Side-chain replacements in a nanobody against a Nostocaceae methyltransferase

The site on this class I SAM-dependent methyltransferase from Nostocaceae posed a mixed chemical problem: a binder had to cover hydrophobic side chains while accommodating the polar backbone and acidic residues beside them. All structures and binding outcomes here are predictions, with no measurements behind them.

Target sequence: MGLSDKIVCCLEVPEGENYDTIICFDVLEHLPDPVECLLDFEQWLNPEGKMILNWYFFKGFNQEYPMHLDDPQVIEKFFMKLQSQFLEVFHPYHITGRCYRKLLN

Starting nanobody, the first baseline: QVQLQESGGGLVAAGGSLRLSCAASGNIHSMIIAGWYRQAPGKERELVASIFIFGYTDYADSVKGRFTISRDNAKNTVYLAMASLKPEDTAVYYCAANFNPIIRFRRIDESVYNYWGQGTQVTVSS

Predicted complex (target, then binder):
Amino acid sequence: MGLSDKIVCCLEVPEGENYDTIICFDVLEHLPDPVECLLDFEQWLNPEGKMILNWYFFKGFNQEYPMHLDDPQVIEKFFMKLQSQFLEVFHPYHITGRCYRKLLN
Amino acid sequence: QVQLQESGGGLVAAGGSLRLSCAASGNIHSMIIAGWYRQAPGKERELVASIFIFGYTDYADSVKGRFTISRDNAKNTVYLAMASLKPEDTAVYYCAANFNPIIRFRRIDESVYNYWGQGTQVTVSS
């Protein structure tokens, strides 16, 4: 199947579609509730799958990024959800992006 | 509209070096993955090298140690430095990339790339 689907962080998952890798860069800081992405990614990932993420929850000292999410309450909920559903794993490029696997039973 | 333009191909003697460039233009996000593919006459197109936005690279066994992929995110450009060239490296080289900020896949194959360049010829004479 060569579907070229546009990915949107939402709760919809195509039936029968599971992935071994998700890469999501420069997205999470532009969402009002990035937890919804984590819900989607968990549904999309195979049990042995991984996701590689970055974020930049900071508007900059001179407001270089005025549209970035920086609300501490929203960010705390995101990281709490991330650590409750996923396990960070070694990735030699960890400064650039972080790698996670699903937490299994 | 996003376009990829390869440059730097040409004729070179065996043992020589070339550096290919692939410039992306248009209203684009960064290349979350980019790669170089090649196709010799009568053969299927094959992966040469790929590079992710976070810096991880992969190479075909036939080019490991001789070719280096790199990227300059500020210029939206990906490079392929080719050294110790052999006649077997003669092919049209294609740049490919995906500019979606989120990608998902089961394995890396040609379907992970949503944009392709027109190709640049590399000819290695014996």

The binder's CDR3 made backbone hydrogen bonds from Pro101, Ile103 and Phe105 to the target stretch between Asp20 and Phe25. CDR1 and CDR2 added nonpolar contacts around target Ile23, Phe25 and Tyr93.

Versus the baseline, the design changing arginine 104 to tyrosine was predicted to bind about equally well. The ring still lay against target Tyr19 and Ile22, but lost Trp44, and the pose shifted. Arginine stayed.

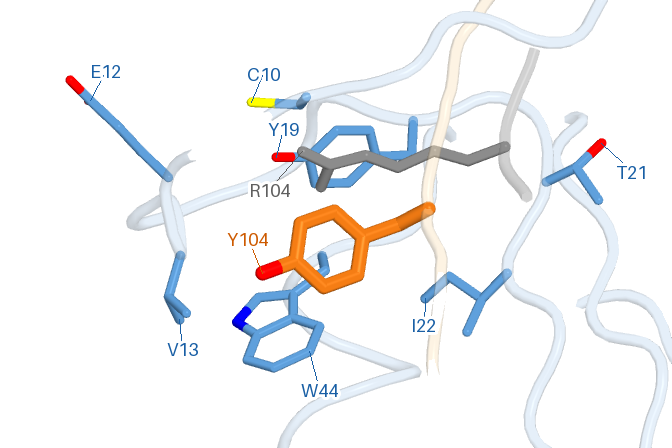
Arginine 104 (gray) to tyrosine (orange), with target Tyr19, Ile22 and Trp44 (blue). Only one of the repeated predictions is pictured each time, with dashes for its possible hydrogen bonds; some don't hold up in repeat predictions, and the text doesn't count them.

The asparagine variant made by replacing arginine 106, modelled with the target, was seemingly a stronger binder. It gave up a salt bridge to target Glu17, kept the hydrogen bond to Asn18's backbone, bonded to Asp20's backbone and settled against Tyr19 and Asp20. A short amide may suit this backbone better than a long, flexible cation. This became the baseline.

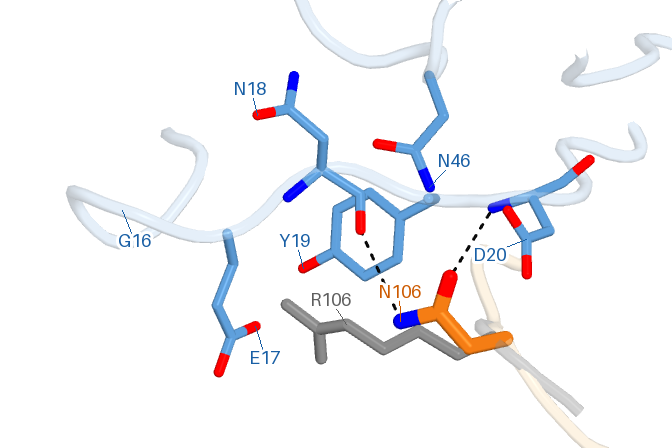
Arginine 106 to asparagine, with target Glu17, Asn18, Tyr19 and Asp20.

The model suggested that changing proline 101 to methionine left affinity lower than before. The backbone bond to target Phe25 and the contact with Val27 gave way to a glancing touch on Ile23, suggesting that this end of CDR3 had loosened.

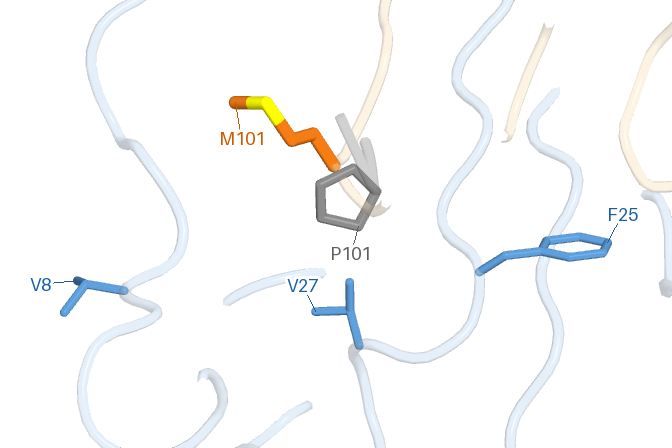
Proline 101 to methionine, with target Val8, Phe25 and Val27.

According to the model, changing isoleucine 103 to asparagine likely diminished binding greatly. Isoleucine had rested against target Ile23 while their backbones paired, and a polar amide probably suited that greasy spot poorly. The variant could not be placed reliably, so its contacts were unknown.

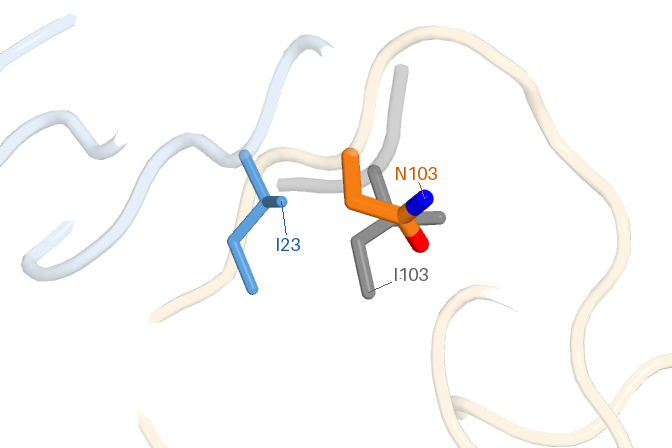
Isoleucine 103 to asparagine, laid onto the earlier design's pose beside target Ile23.

With phenylalanine 105 changed to methionine, the binder was expected to hold the target less avidly. The backbone bonds to target Asp20 and Thr21 survived, but contact with Ile23 did not. Binder Pro101 also lost its hold on target Phe25 and Val27, and binder Ile103 its side-chain contact, so the ring may have braced the whole loop.

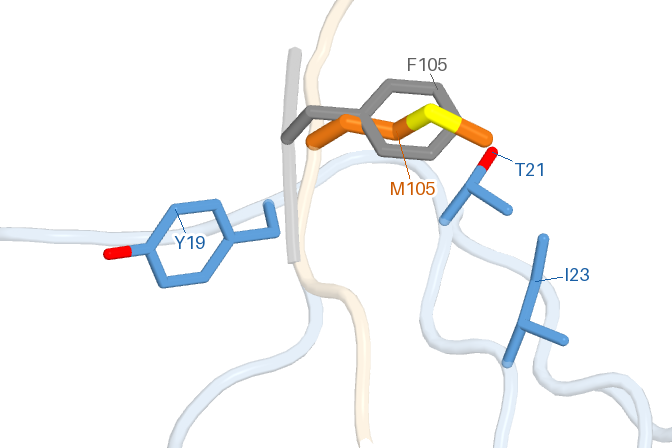
Phenylalanine 105 to methionine, with target Thr21 and Ile23.

Against the baseline, the proline 101 to phenylalanine design was predicted to bind far worse. No dependable pose emerged to explain this, though a bulky, rigid ring may have been hard to fit where proline had met target Phe25 and Val27.

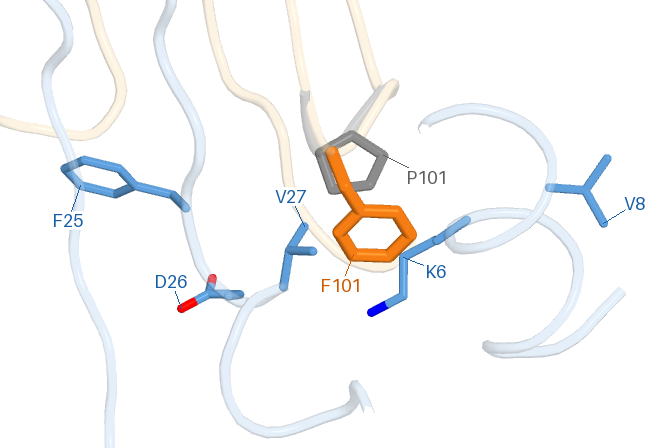
Proline 101 to phenylalanine, with target Phe25, Asp26 and Val27.

The glycine 55 to leucine variant seemed little different as a binder when modelled. Glycine had only grazed target Tyr93, and leucine found no lasting partner, while binder Asn106 lost its bond to target Asn18. Glycine was retained.

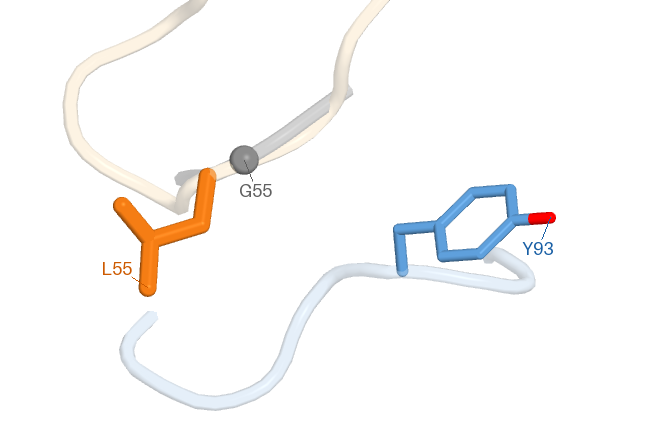
Glycine 55 to leucine, with target Tyr93.

The model indicated that isoleucine 32 to serine, together with phenylalanine 105 to isoleucine, lowered affinity. Serine abandoned target Ile23 and Phe25, and binder Ile105 kept only its backbone bonds. Binder His29 gained a hydrogen bond to the backbone of target Phe25, but the lost hydrophobic cover probably mattered more. Neither replacement could be blamed alone.

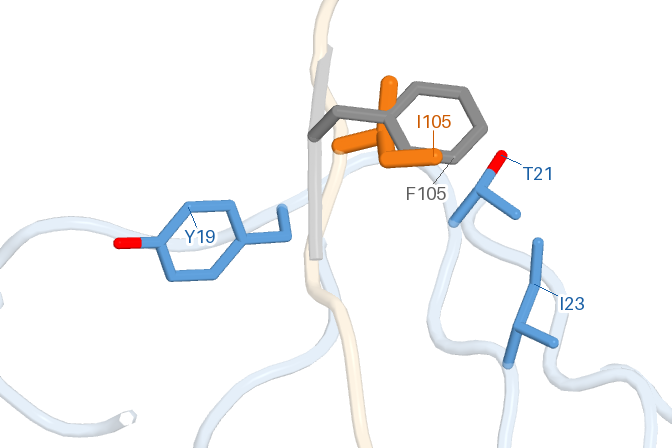
Phenylalanine 105 to isoleucine, with target Thr21 and Ile23.

By the model's account, serine 30 to alanine with asparagine 106 to threonine likely weakened binding. Serine had merely brushed target Asp26, and alanine made no steady contact. Threonine touched target Asp20 but lacked the amide's bonds to the Asn18 and Asp20 backbone, plausibly the larger cost.

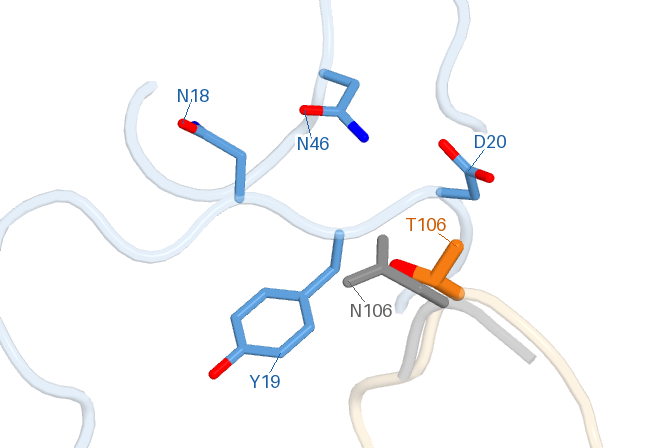
Asparagine 106 to threonine, with target Asn18, Asp20 and Asn46.

The binder combining serine 30 to aspartate with phenylalanine 52 to isoleucine was expected to bind less avidly than the baseline. Aspartate found no partner, the new isoleucine scarcely reached target Ile23, and binder Ile103 lost its packing there. Either thinner cover or repulsion from target Asp26 could have contributed.

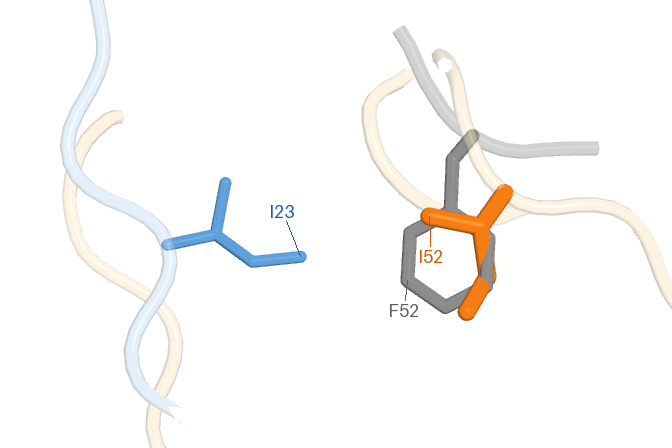
Phenylalanine 52 to isoleucine, with target Ile23.

Versus the baseline, the design pairing isoleucine 53 to threonine with arginine 104 to valine was computed to bind about as well. Threonine still met target Phe25, while valine kept Tyr19 and Ile22 and exchanged Trp44 for Val13. Binder Ile102 and Ile103 shed some packing without evident cost. Neither replacement was carried forward.

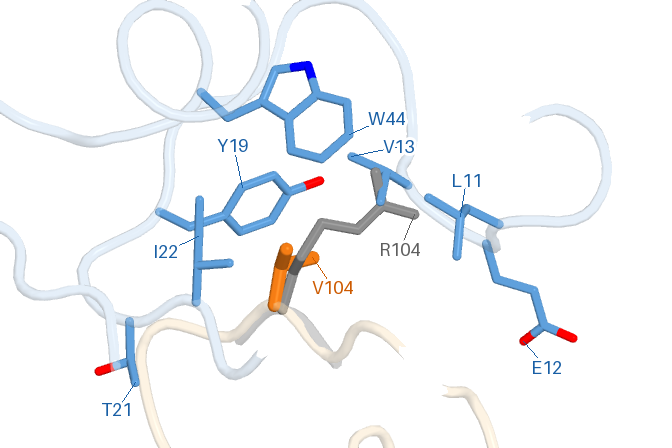
Arginine 104 to valine, with target Val13, Tyr19, Ile22 and Trp44.

The proline 101 to arginine variant, modelled in the complex, appeared to be a stronger binder. It preserved the backbone bond to target Phe25 and the contact with Val27, and added a hydrogen bond to Asp26's backbone. Its polar tip may explain why it helped where nonpolar methionine and phenylalanine had not. Arg101 joined Asn106 in the baseline.

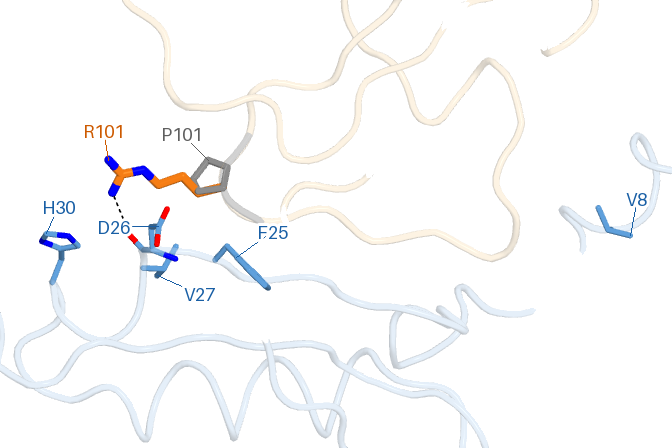
Proline 101 to arginine, with target Phe25, Asp26 and Val27.

The model suggested that changing isoleucine 102 to phenylalanine reduced affinity. The ring kept target Cys24 and reached Ile22, Phe41 and Trp44, but both it and binder Arg101 lost target Val27. Touching more residues apparently did not mean fitting better.

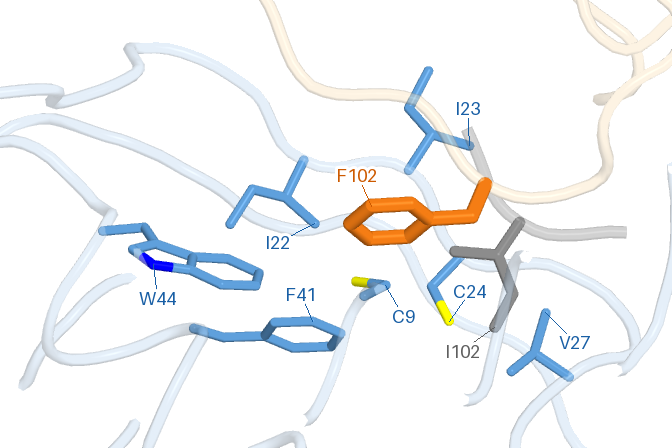
Isoleucine 102 to phenylalanine, with target Cys24, Val27, Phe41 and Trp44.

From the model's results, isoleucine 32 to methionine with arginine 104 to methionine likely enhanced binding. In this comparison, binder Met32 extended the contact from target Ile23 to Phe25. Binder Met104 met target Tyr19, Ile22 and Trp44 as arginine had, perhaps more comfortably without a charge. Binder Arg101 traded its bond to the backbone of target Asp26 for a salt bridge with that residue. Both replacements entered the baseline, their separate effects unresolved.

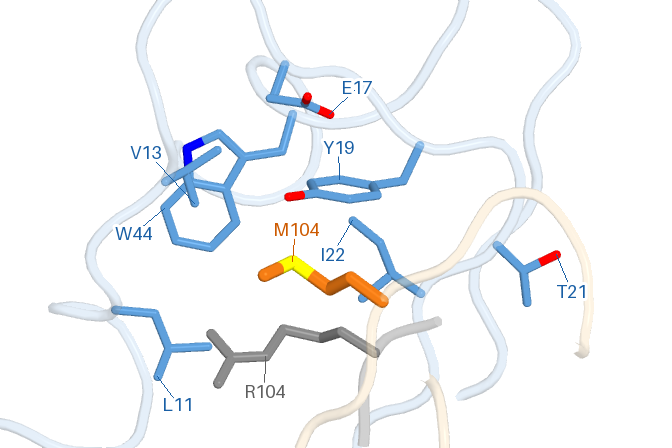
Arginine 104 to methionine, with target Tyr19, Ile22 and Trp44.

The binder carrying tyrosine 56 to serine and isoleucine 102 to phenylalanine was expected to bind less avidly. Serine hardly reached target Tyr93, which the tyrosine had leaned against. Phenylalanine gained target Ile22 but lost Val8, Leu11 and Val27. Since it had already been unfavorable alone, the cost of serine was uncertain.

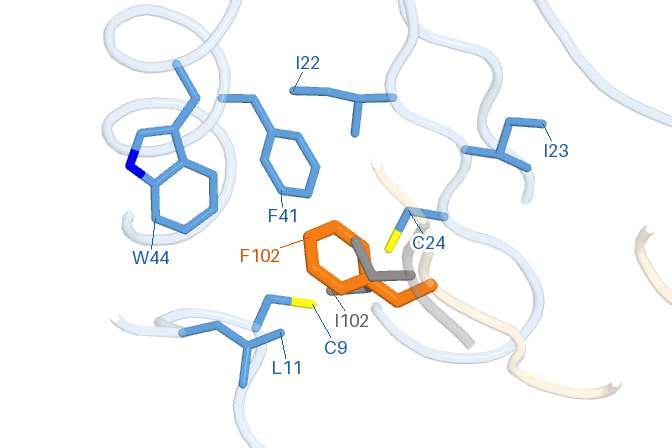
Isoleucine 102 to phenylalanine, with target Leu11, Ile22, Cys24 and Phe41.

Compared with the baseline, the design joining isoleucine 53 to serine with isoleucine 102 to phenylalanine was predicted to bind worse. Serine only skimmed target Phe25, the ring again missed Val27, and binder Ile103 no longer rested against target Ile23. Any of these losses could have mattered.

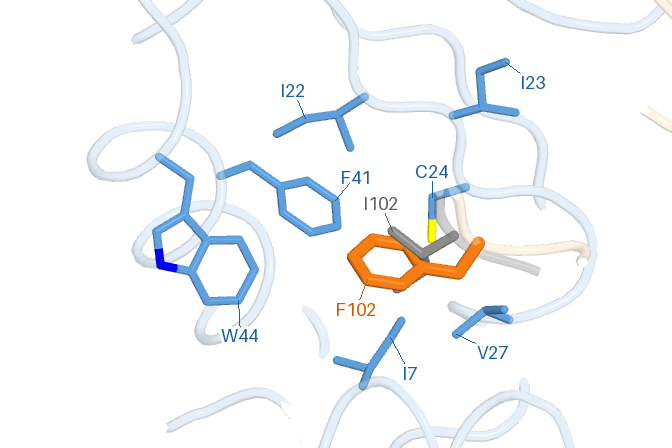
Isoleucine 102 to phenylalanine, with target Ile7, Val27, Phe41 and Trp44.

The isoleucine 103 to methionine variant was, as modelled, much the same as a binder. The backbone bond to target Ile23 persisted without the side-chain contact, and binder Asn106 lost a hydrogen bond to target Asn46. Beside the earlier asparagine result at 103, this suggested that nonpolar character mattered more than exact shape. Isoleucine stayed.

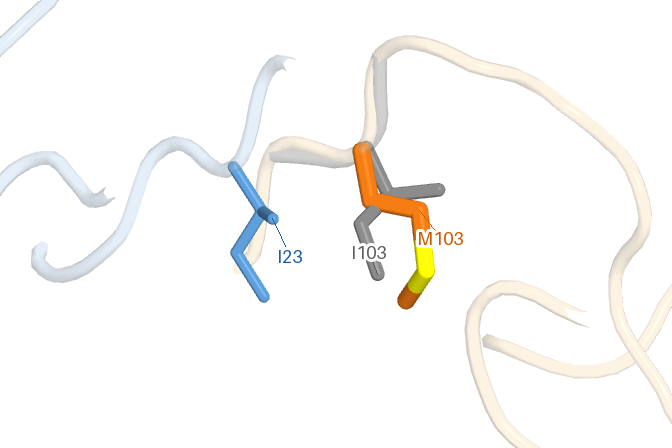
Isoleucine 103 to methionine, with target Ile23.

The model suggested that isoleucine 33 to leucine with isoleucine 102 to phenylalanine left affinity far lower than before. The ring exchanged target Leu11 and Val27 for Ile22 and Trp44, while binder position 33 had no stable contact in either form. The contacts did not explain the size of the drop.

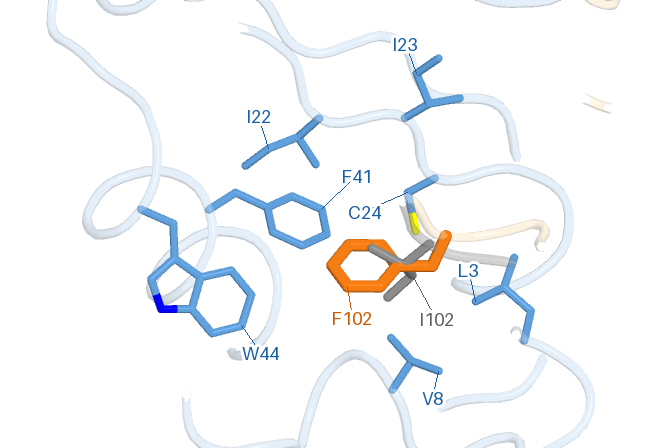
Isoleucine 102 to phenylalanine, with target Val8, Ile22, Phe41 and Trp44.

The best design overall carried isoleucine 32 to methionine, proline 101 to arginine, arginine 104 to methionine and arginine 106 to asparagine. It was predicted to bind far better than the starting nanobody, with a confidently modelled interface.

Final sequence: QVQLQESGGGLVAAGGSLRLSCAASGNIHSMMIAGWYRQAPGKERELVASIFIFGYTDYADSVKGRFTISRDNAKNTVYLAMASLKPEDTAVYYCAANFNRIIMFNRIDESVYNYWGQGTQVTVSS

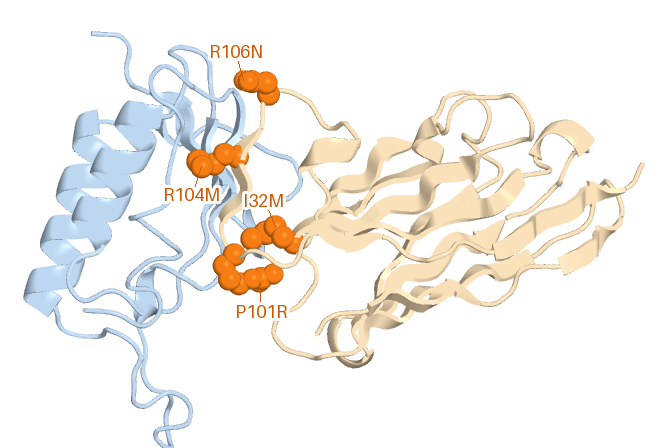
The final complex, with the target pale blue, the binder pale orange and the replaced side chains as orange spheres.

The predictions favored a CDR3 whose backbone paired with the target through binder positions 101, 103 and 105, with polar side chains at either end: arginine at 101 beside target Asp26, and asparagine at 106 for the backbone of target Asn18 and Asp20. Between them, they favored isoleucine at 102, isoleucine or methionine at 103 and phenylalanine at 105. Position 104 tolerated several side chains offering nonpolar surface, and methionine there did best in combination with Met32. Binder Met32, Phe52, Ile53, Phe54 and Tyr56 covered the patch around target Ile23, Phe25 and Tyr93, although Phe54 was never varied and the others changed only in paired replacements.

The predictions disfavored methionine or phenylalanine at 101, phenylalanine at 102, asparagine at 103 and loss of the ring at 105. Less certainly, they also argued against shrinking binder positions 32 or 52 over target Ile23, or giving up the amide at 106.